# Shaping a minibinder against the ferric uptake regulation protein

The target is the ferric uptake regulation protein of Litorivicinus lipolyticus.

Target sequence: MGKSEHSRIASLYRLRETLRQAEQNSGMSDWPLAEKVVYAIVGHAQHEGALLSVAEVESHVLLGDFSRATIYRALDGLKVRGAIKSTIDPDDGRVHRLSLAD

Starting binder: MVSKEEIIKELEELIKSARELIEEKRRKGVKPSSIRFIIARIAFFVLEFGVPYVSVDDDDDDSDGILERLLEALEELLEEIKKED

Predicted starting complex, target first:
């Protein structure tokens, strides 16, 4: 293992330690990884001015490694926590749009 | 297919976001969701680059200044990645 790679790995571990502390301080320490990833994707779209539908989250390219069932469980878990909210699309009553809850 | 340049760009964007959040928090405060959002984005970044999901050490807790500590850790990682050129 080269000196430069060893230093990068050490820096990554320090970031992981600090991230875990930040998660504990924000009440996210028991969030499954899928919930954190879905939360980030929903929030990013919202920051760009768009509210993703459930279908758009399910088929999102960055979630390709998660099963559909895992994604649905993550959405449900986030709703139960009050971390995301679902609203009905004003143009299509069958479509639910997702955003970060305050 | 993640290039070094893409990693640097994503990390620089996270650093910028963290700095802006820290400044806004100082000026007028921020919503808990804004803090959760940056945390979730960093968690996704770490996952994307193959680092284990959980840290092994959580005994020392200093909740004051946690965002600043995240920023410092991100900046340190960026510097180490750039040295690998």
């Amino acid at each position: 293992m080269g000196k430069s790679e060893h230093s990068r790995i050490a820096s990554l571990y320090r970031l992981r330690e600090t991230l875990r502390q930040a998660e504990q301080n924000s009440g996210m320490s028991d969030w499954p990884l899928a919930e954190k990833v879905v939360y980030a994707i929903v929030g990013h779209a919202q920051h760009e001015g768009a509210l993703l539908s459930v279908a758009e989250v399910e088929s999102h390219v960055l979630l390709g490694d998660f099963s559909r069932a895992t994604i649905y469980r993550a959405l449900d878990g986030l709703k139960v926590r009050g971390a995301i909210k679902s609203t009905i699309d004003p143009d299509d009553g069958r479509v639910h749009r997702l955003s970060l809850a305050d | 297919m993640v290039s070094k340049e893409e990693i640097i760009k994503e990390l620089e964007e996270l650093i910028k976001s963290a700095r802006e959040l820290i400044e806004e928090k100082r000026r007028k405060g921020v919503k808990p969701s804004s803090i959760r959002f940056i945390i979730a984005r960093i968690a996704f970044f770490v996952l994307e680059f193959g680092v284990p999901y959980v840290s092994v050490d959580d005994d020392d807790d200093d909740s004051d200044g946690i965002l600043e500590r995240l920023l410092e850790a991100l900046e340190e990682l960026l510097e180490e990645i750039k040295k690998e050129d």

All structures and binding effects here are computed predictions, and experiments could tell a different story.

## The faces of helices 2 and 3

The first mutant puts threonine in place of the binder's Ile42 and proline in place of Ala43, and is predicted to weaken binding greatly. Ile42 originally rests against target Leu15 and Leu19, whereas the mutant has no reliable bound structure. Threonine is more polar and proline disrupts helices, so either could unsettle helix 2. The starting design remains the incumbent, the best so far and the base for further mutations.

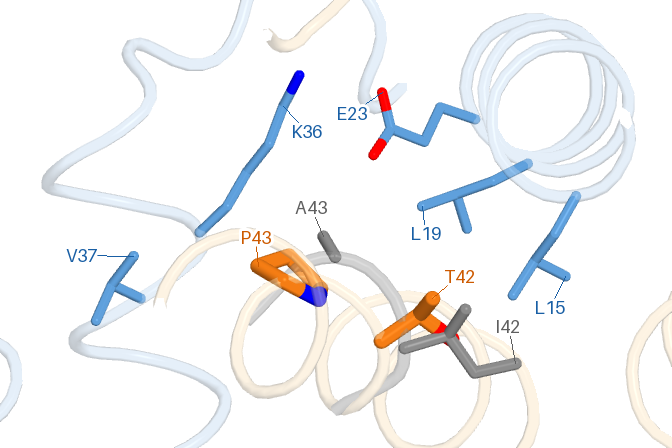
Threonine for Ile42 and proline for Ala43, old side chains gray and new orange, with target Leu15, Leu19, Glu23 and Lys36 in blue. Each close-up shows one of several predicted models, with close polar atoms joined by dashes; a bond that most other predictions lack is treated as absent in the text.

In helix 3, asparagine in place of Leu74 and glutamine in place of Glu80 are predicted to weaken binding. Position 74 still meets target Leu15, and position 80 target Ser7 and Arg8. The cost may come from setting a polar amide against hydrophobic leucine.

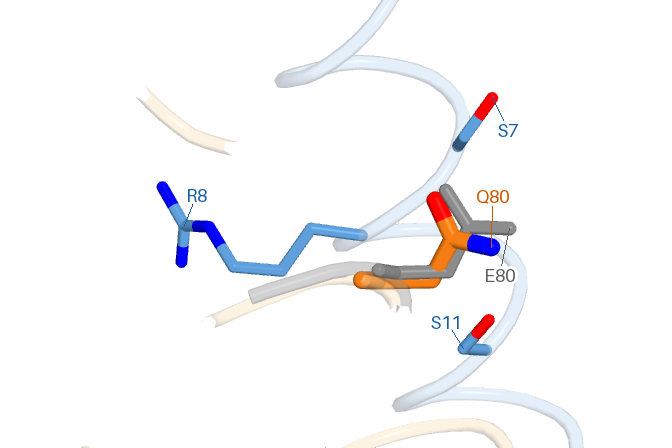
Glutamine for Glu80, beside target Ser7, Arg8 and Ser11.

Leucine in place of Arg36 and glutamine in place of Leu47 leave predicted binding about the same. Position 36 loses its hydrogen bonds to target Tyr39 and the Ala101 backbone but still lies against target Met28 and Tyr39, suggesting that packing is enough here. Gln47 keeps leucine's contact with target Leu33.

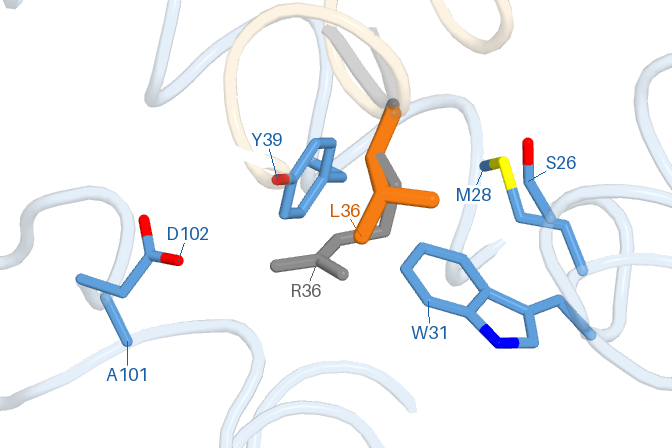
Leucine for Arg36, with target Ser26, Met28, Trp31 and Tyr39.

With tryptophan in place of both Arg36 and Val46, and histidine in place of Ser63, binding is predicted to weaken sharply. The tryptophans keep the old packing partners and hydrogen-bond to the target backbone, while His63 bonds to target Asn25. However, binder Phe37 leaves target Ala40 and His44, so the added bulk may shift helix 2.

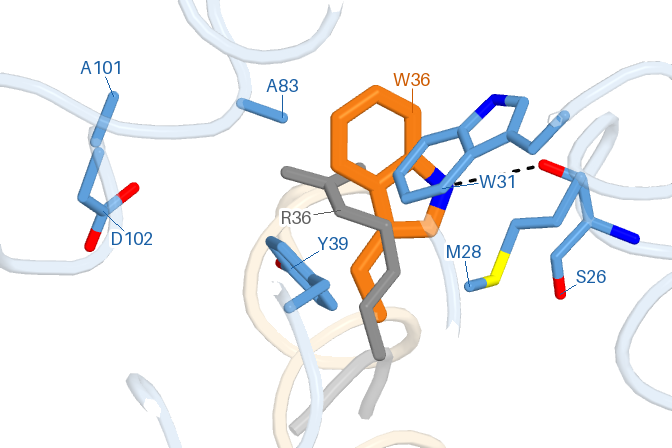
Tryptophan for Arg36, among target Ser26, Met28, Trp31 and Tyr39.

Threonine in place of Ile39, aspartate in place of Val46 and glutamine in place of Glu80 are predicted to weaken binding severely. The mutant cannot be placed with confidence. In the incumbent, Ile39 covers target Ala22, Glu23 and Met28, and Val46 meets target Leu15. Polar replacements probably suit this largely hydrophobic surface poorly.

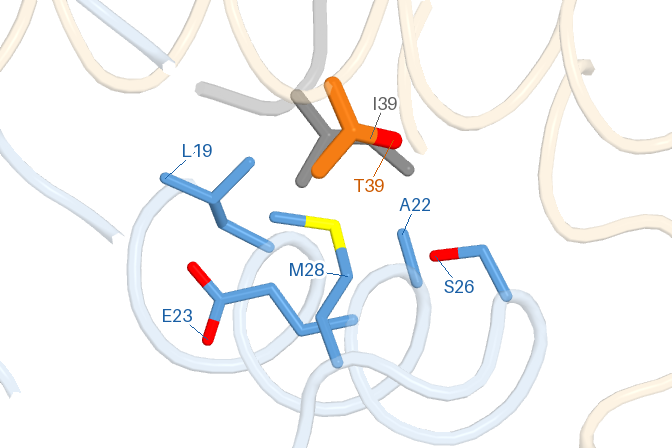
Threonine for Ile39, near target Leu19, Ala22, Glu23 and Met28.

## The long loop and its flanking helices

Valine in place of both Asp59 in the loop and Leu77 in helix 3 is predicted to strengthen binding. Where aspartate had no steady partner, Val59 leans on target Gln21, and Val77 adds target Leu15 to Ser11 and Leu12. Binder Phe45 also reaches target Leu15, so closer packing may explain the gain. Both valines carry forward in the new incumbent.

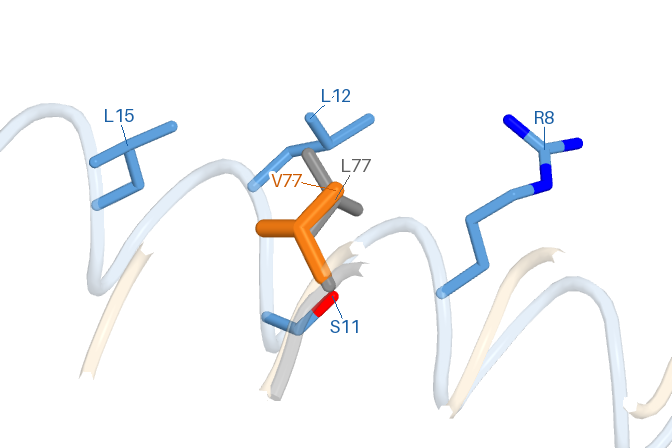
Valine for Leu77, with target Ser11, Leu12 and Leu15.

Next, alanine in place of Phe45 and glutamate in place of Asp58 are predicted to weaken binding greatly. Alanine loses the ring's contact with target Leu15, while Glu58 only grazes target Gln24. The missing hydrophobic cover is a plausible cause, though neither mutation is tested alone.

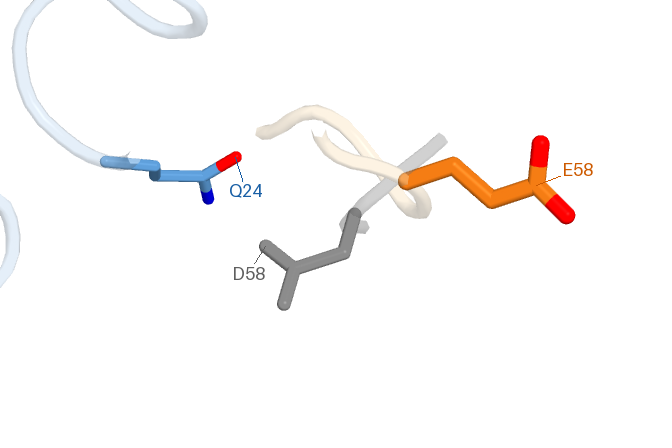
Glutamate for Asp58, with target Gln24.

Isoleucine in place of Arg36, lysine in place of Leu47 and leucine in place of Phe49 make little difference to predicted binding. Ile36 keeps arginine's packing without its hydrogen bonds. Lys47 gains a salt bridge to target Asp65, while Leu49 draws back from target Leu12, so gains and losses may cancel.

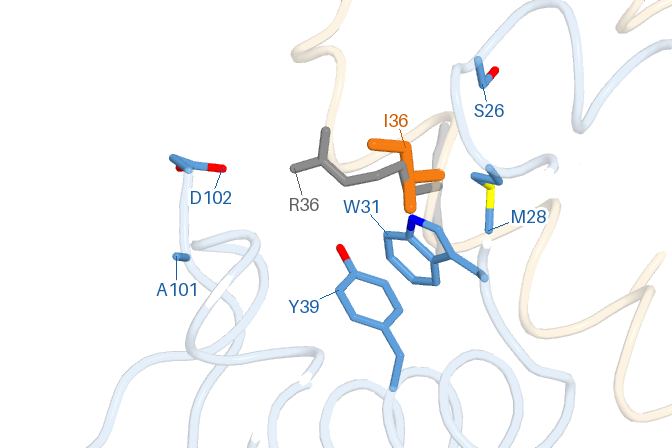
Isoleucine for Arg36, beside target Met28, Trp31 and Tyr39.

## Around target Arg8 and back along the loop

Isoleucine in place of both Phe49 and Val59, with glycine in place of Glu80, leaves predicted binding essentially unchanged. Contact fades between position 49 and target Leu12, position 59 and target Gln21, and position 80 and target Ser7 and Arg8. These contacts appear dispensable, at least in this combination.

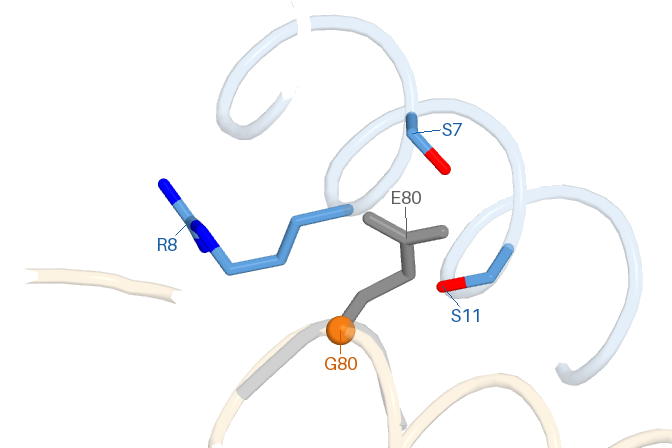
Glycine for Glu80, near target Ser7, Arg8 and Ser11.

A mutant with histidine in place of Arg69, alanine in place of Glu80 and leucine in place of Ile81 is predicted to weaken binding substantially. His69 lacks arginine's hydrogen bond to target Gln21, while Ala80 and Leu81 still meet target Arg8. The contacts do not clearly explain so large a drop.

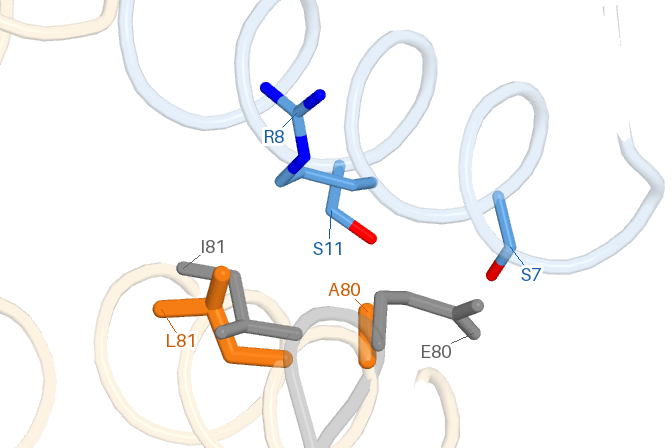
Alanine for Glu80 and leucine for Ile81, with target Ser7, Arg8 and Ser11.

Leucine in place of the binder's Ala40 and aspartate in place of Glu84 are predicted to weaken binding sharply. Asp84 preserves the salt bridge to target Arg8. Leu40 reaches target Met28 and Lys36, but binder Phe44, Phe45 and Leu47 lose hydrophobic contacts, as though the larger side chain were tilting helix 2.

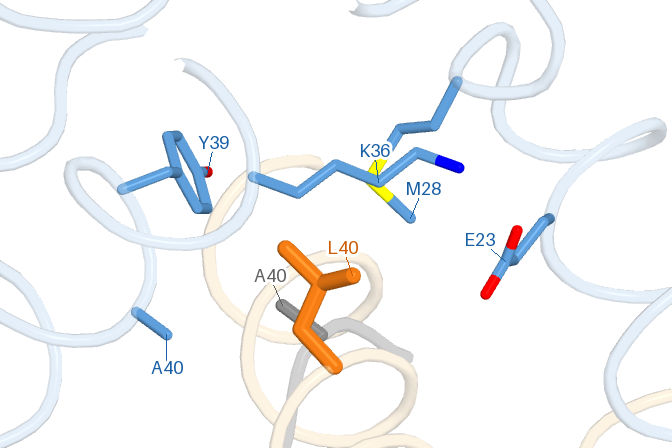
Leucine for binder Ala40, among target Met28, Lys36, Tyr39 and Ala40.

With alanine in place of Val54 and glycine in place of Ser63, predicted binding holds steady. Loop position 54 trades target Arg16 for Tyr13, and position 63 still only brushes target Asn25. Binder Arg69 loses its bond to target Gln21, suggesting that bond is not essential.

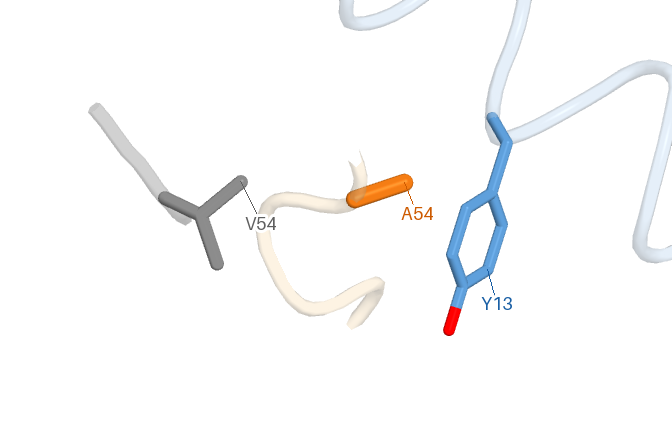
Alanine for Val54 near target Tyr13, with the old binder overlaid on the new pose.

Tyrosine in place of Asp61 and glutamine in place of Glu84 are predicted to strengthen binding. Asp61 had no stable contact, whereas the tyrosine ring lies against target Gln21. Gln84 exchanges the salt bridge with target Arg8 for a hydrogen bond. Added loop packing may help, but the credit cannot be divided. This mutant becomes the incumbent.

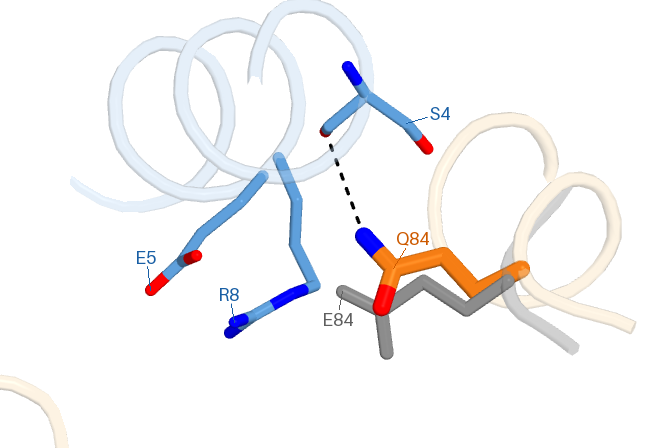
Glutamine for Glu84, beside target Ser4, Glu5 and Arg8.

Aspartate in place of Val54 and isoleucine in place of Tyr61 have little predicted effect on binding. Val54 has no steady partner in this incumbent, and Asp54 only skims target Arg16. Ile61 meets target Gln24 instead of Gln21, so an aromatic ring may be unnecessary.

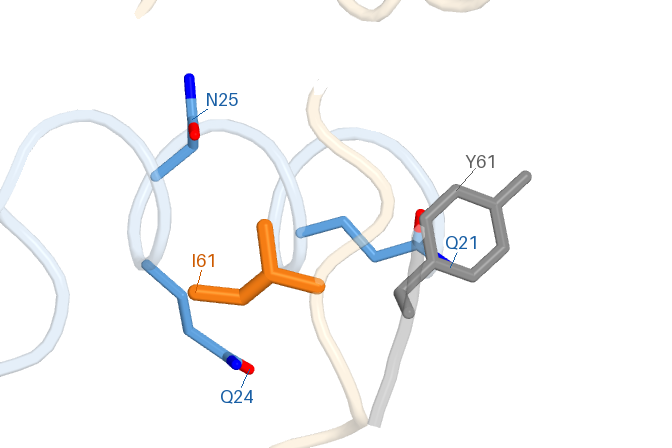
Isoleucine for Tyr61, with target Gln21, Gln24 and Asn25.

## Helix 2 and its neighbors

Glutamate in place of Ile42 and methionine in place of Ile66 are predicted to weaken binding drastically. The isoleucines sit against target Leu19 and against target Gln21 and Ala22, respectively, but the mutant yields no trustworthy complex. As with threonine earlier, polarity at position 42 is a likely culprit.

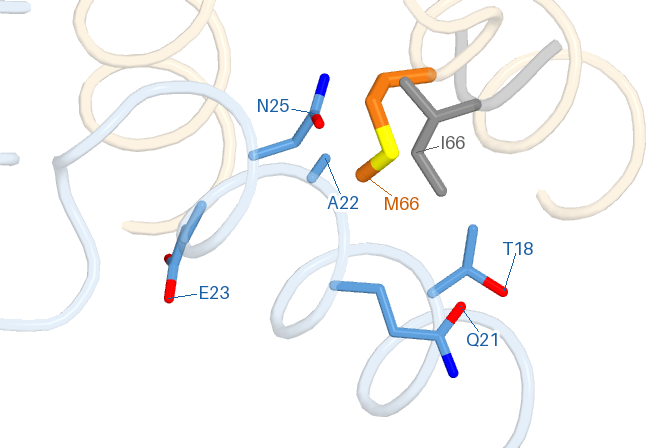
Methionine for Ile66 near target Gln21 and Ala22, with the mutant overlaid on the earlier design's pose.

With glutamine in place of the binder's Glu48 and leucine in place of Glu80, binding is predicted to weaken. Position 48 loses a faint contact with target Leu62, and Leu80 cannot keep the hydrogen bond to target Ser7. Since glycine was tolerated at position 80, hydrogen bonds lost elsewhere, to target Tyr39 and Asp102, may also matter.

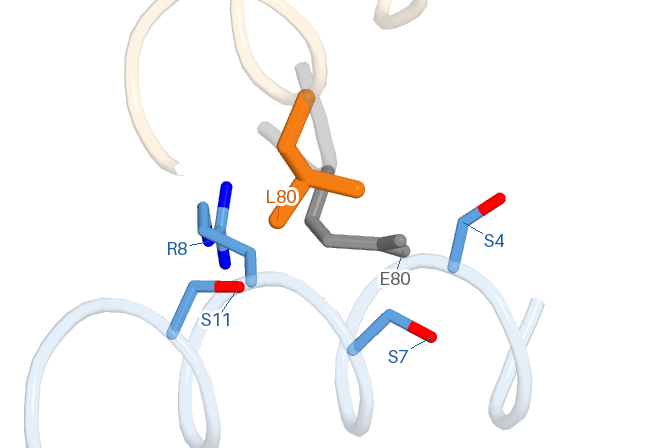
Leucine for Glu80, beside target Ser7, Arg8 and Ser11.

Methionine in place of Arg36, arginine in place of Ala43 and leucine in place of Val46 are predicted to strengthen binding. Met36 retains the packing on target Met28, Trp31 and Tyr39. Position 43 moves from target Lys36 to Leu19 and Ala40 and gains a salt bridge to target Glu23, while Leu46 extends from target Leu15 to Arg16. Charge pairing and fuller packing plausibly both contribute, and all three mutations enter the incumbent.

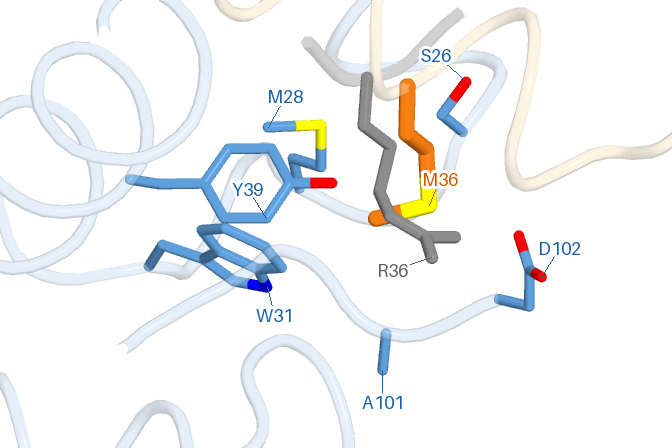
Methionine for Arg36, among target Met28, Trp31 and Tyr39.

In the loop, glycine in place of Val51, isoleucine in place of Pro52 and alanine in place of Asp58 are predicted to weaken binding greatly. Gly51 gives up target Leu12, Tyr13 and Arg16, and position 52 loses its backbone hydrogen bond to that arginine. Asp58, by now engaged, takes with it a salt bridge to target Arg20 and a hydrogen bond to target Ser29. The loop appears to lose its anchors.

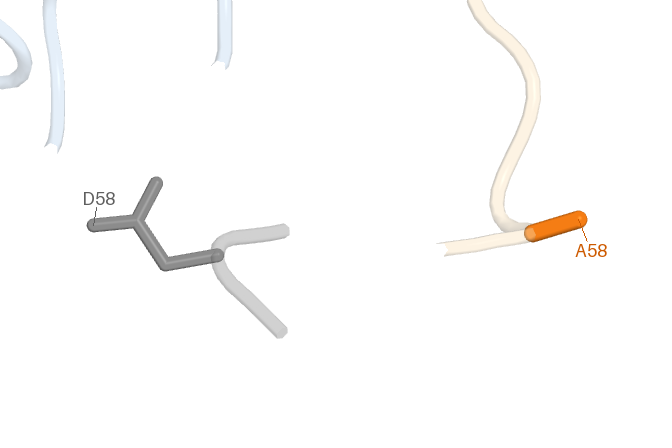
Alanine for Asp58, with the old binder overlaid on the new pose and no target residue near enough to draw.

## What this target wants

The best design carries Met36, Arg43, Leu46, Val59, Tyr61, Val77 and Gln84. Together they are predicted to strengthen binding greatly over the start, with a confidently modelled interface.

Final binder: MVSKEEIIKELEELIKSARELIEEKRRKGVKPSSIMFIIARIRFFLLEFGVPYVSVDDVDYDSDGILERLLEALEEVLEEIKKQD

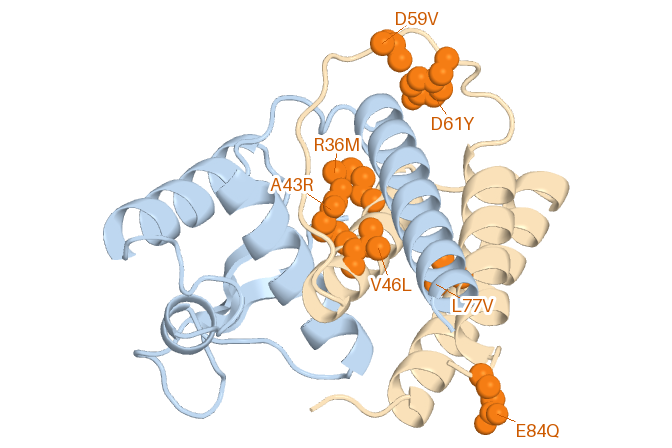
The final complex, target pale blue and binder pale orange, with side chains changed from the start as orange spheres.

The predictions favor hydrophobic cover for target Leu12, Leu15, Leu19 and Ala22, supplied by binder Ile39, Ile42, Phe45, Leu46, Leu70, Leu74 and Val77. Nearby, they favor a medium hydrophobic side chain at binder position 36, a small one at 40, and arginine at 43 facing target Glu23. In the loop, they favor keeping Val51, Pro52 and Asp58 against target Arg16 and Arg20, with tyrosine or isoleucine at 61.

They disfavor polar residues in the hydrophobic core, proline within helix 2, and extra bulk such as leucine at 40 or paired tryptophans at 36 and 46. Because every mutant combines mutations, each of these preferences remains an inference.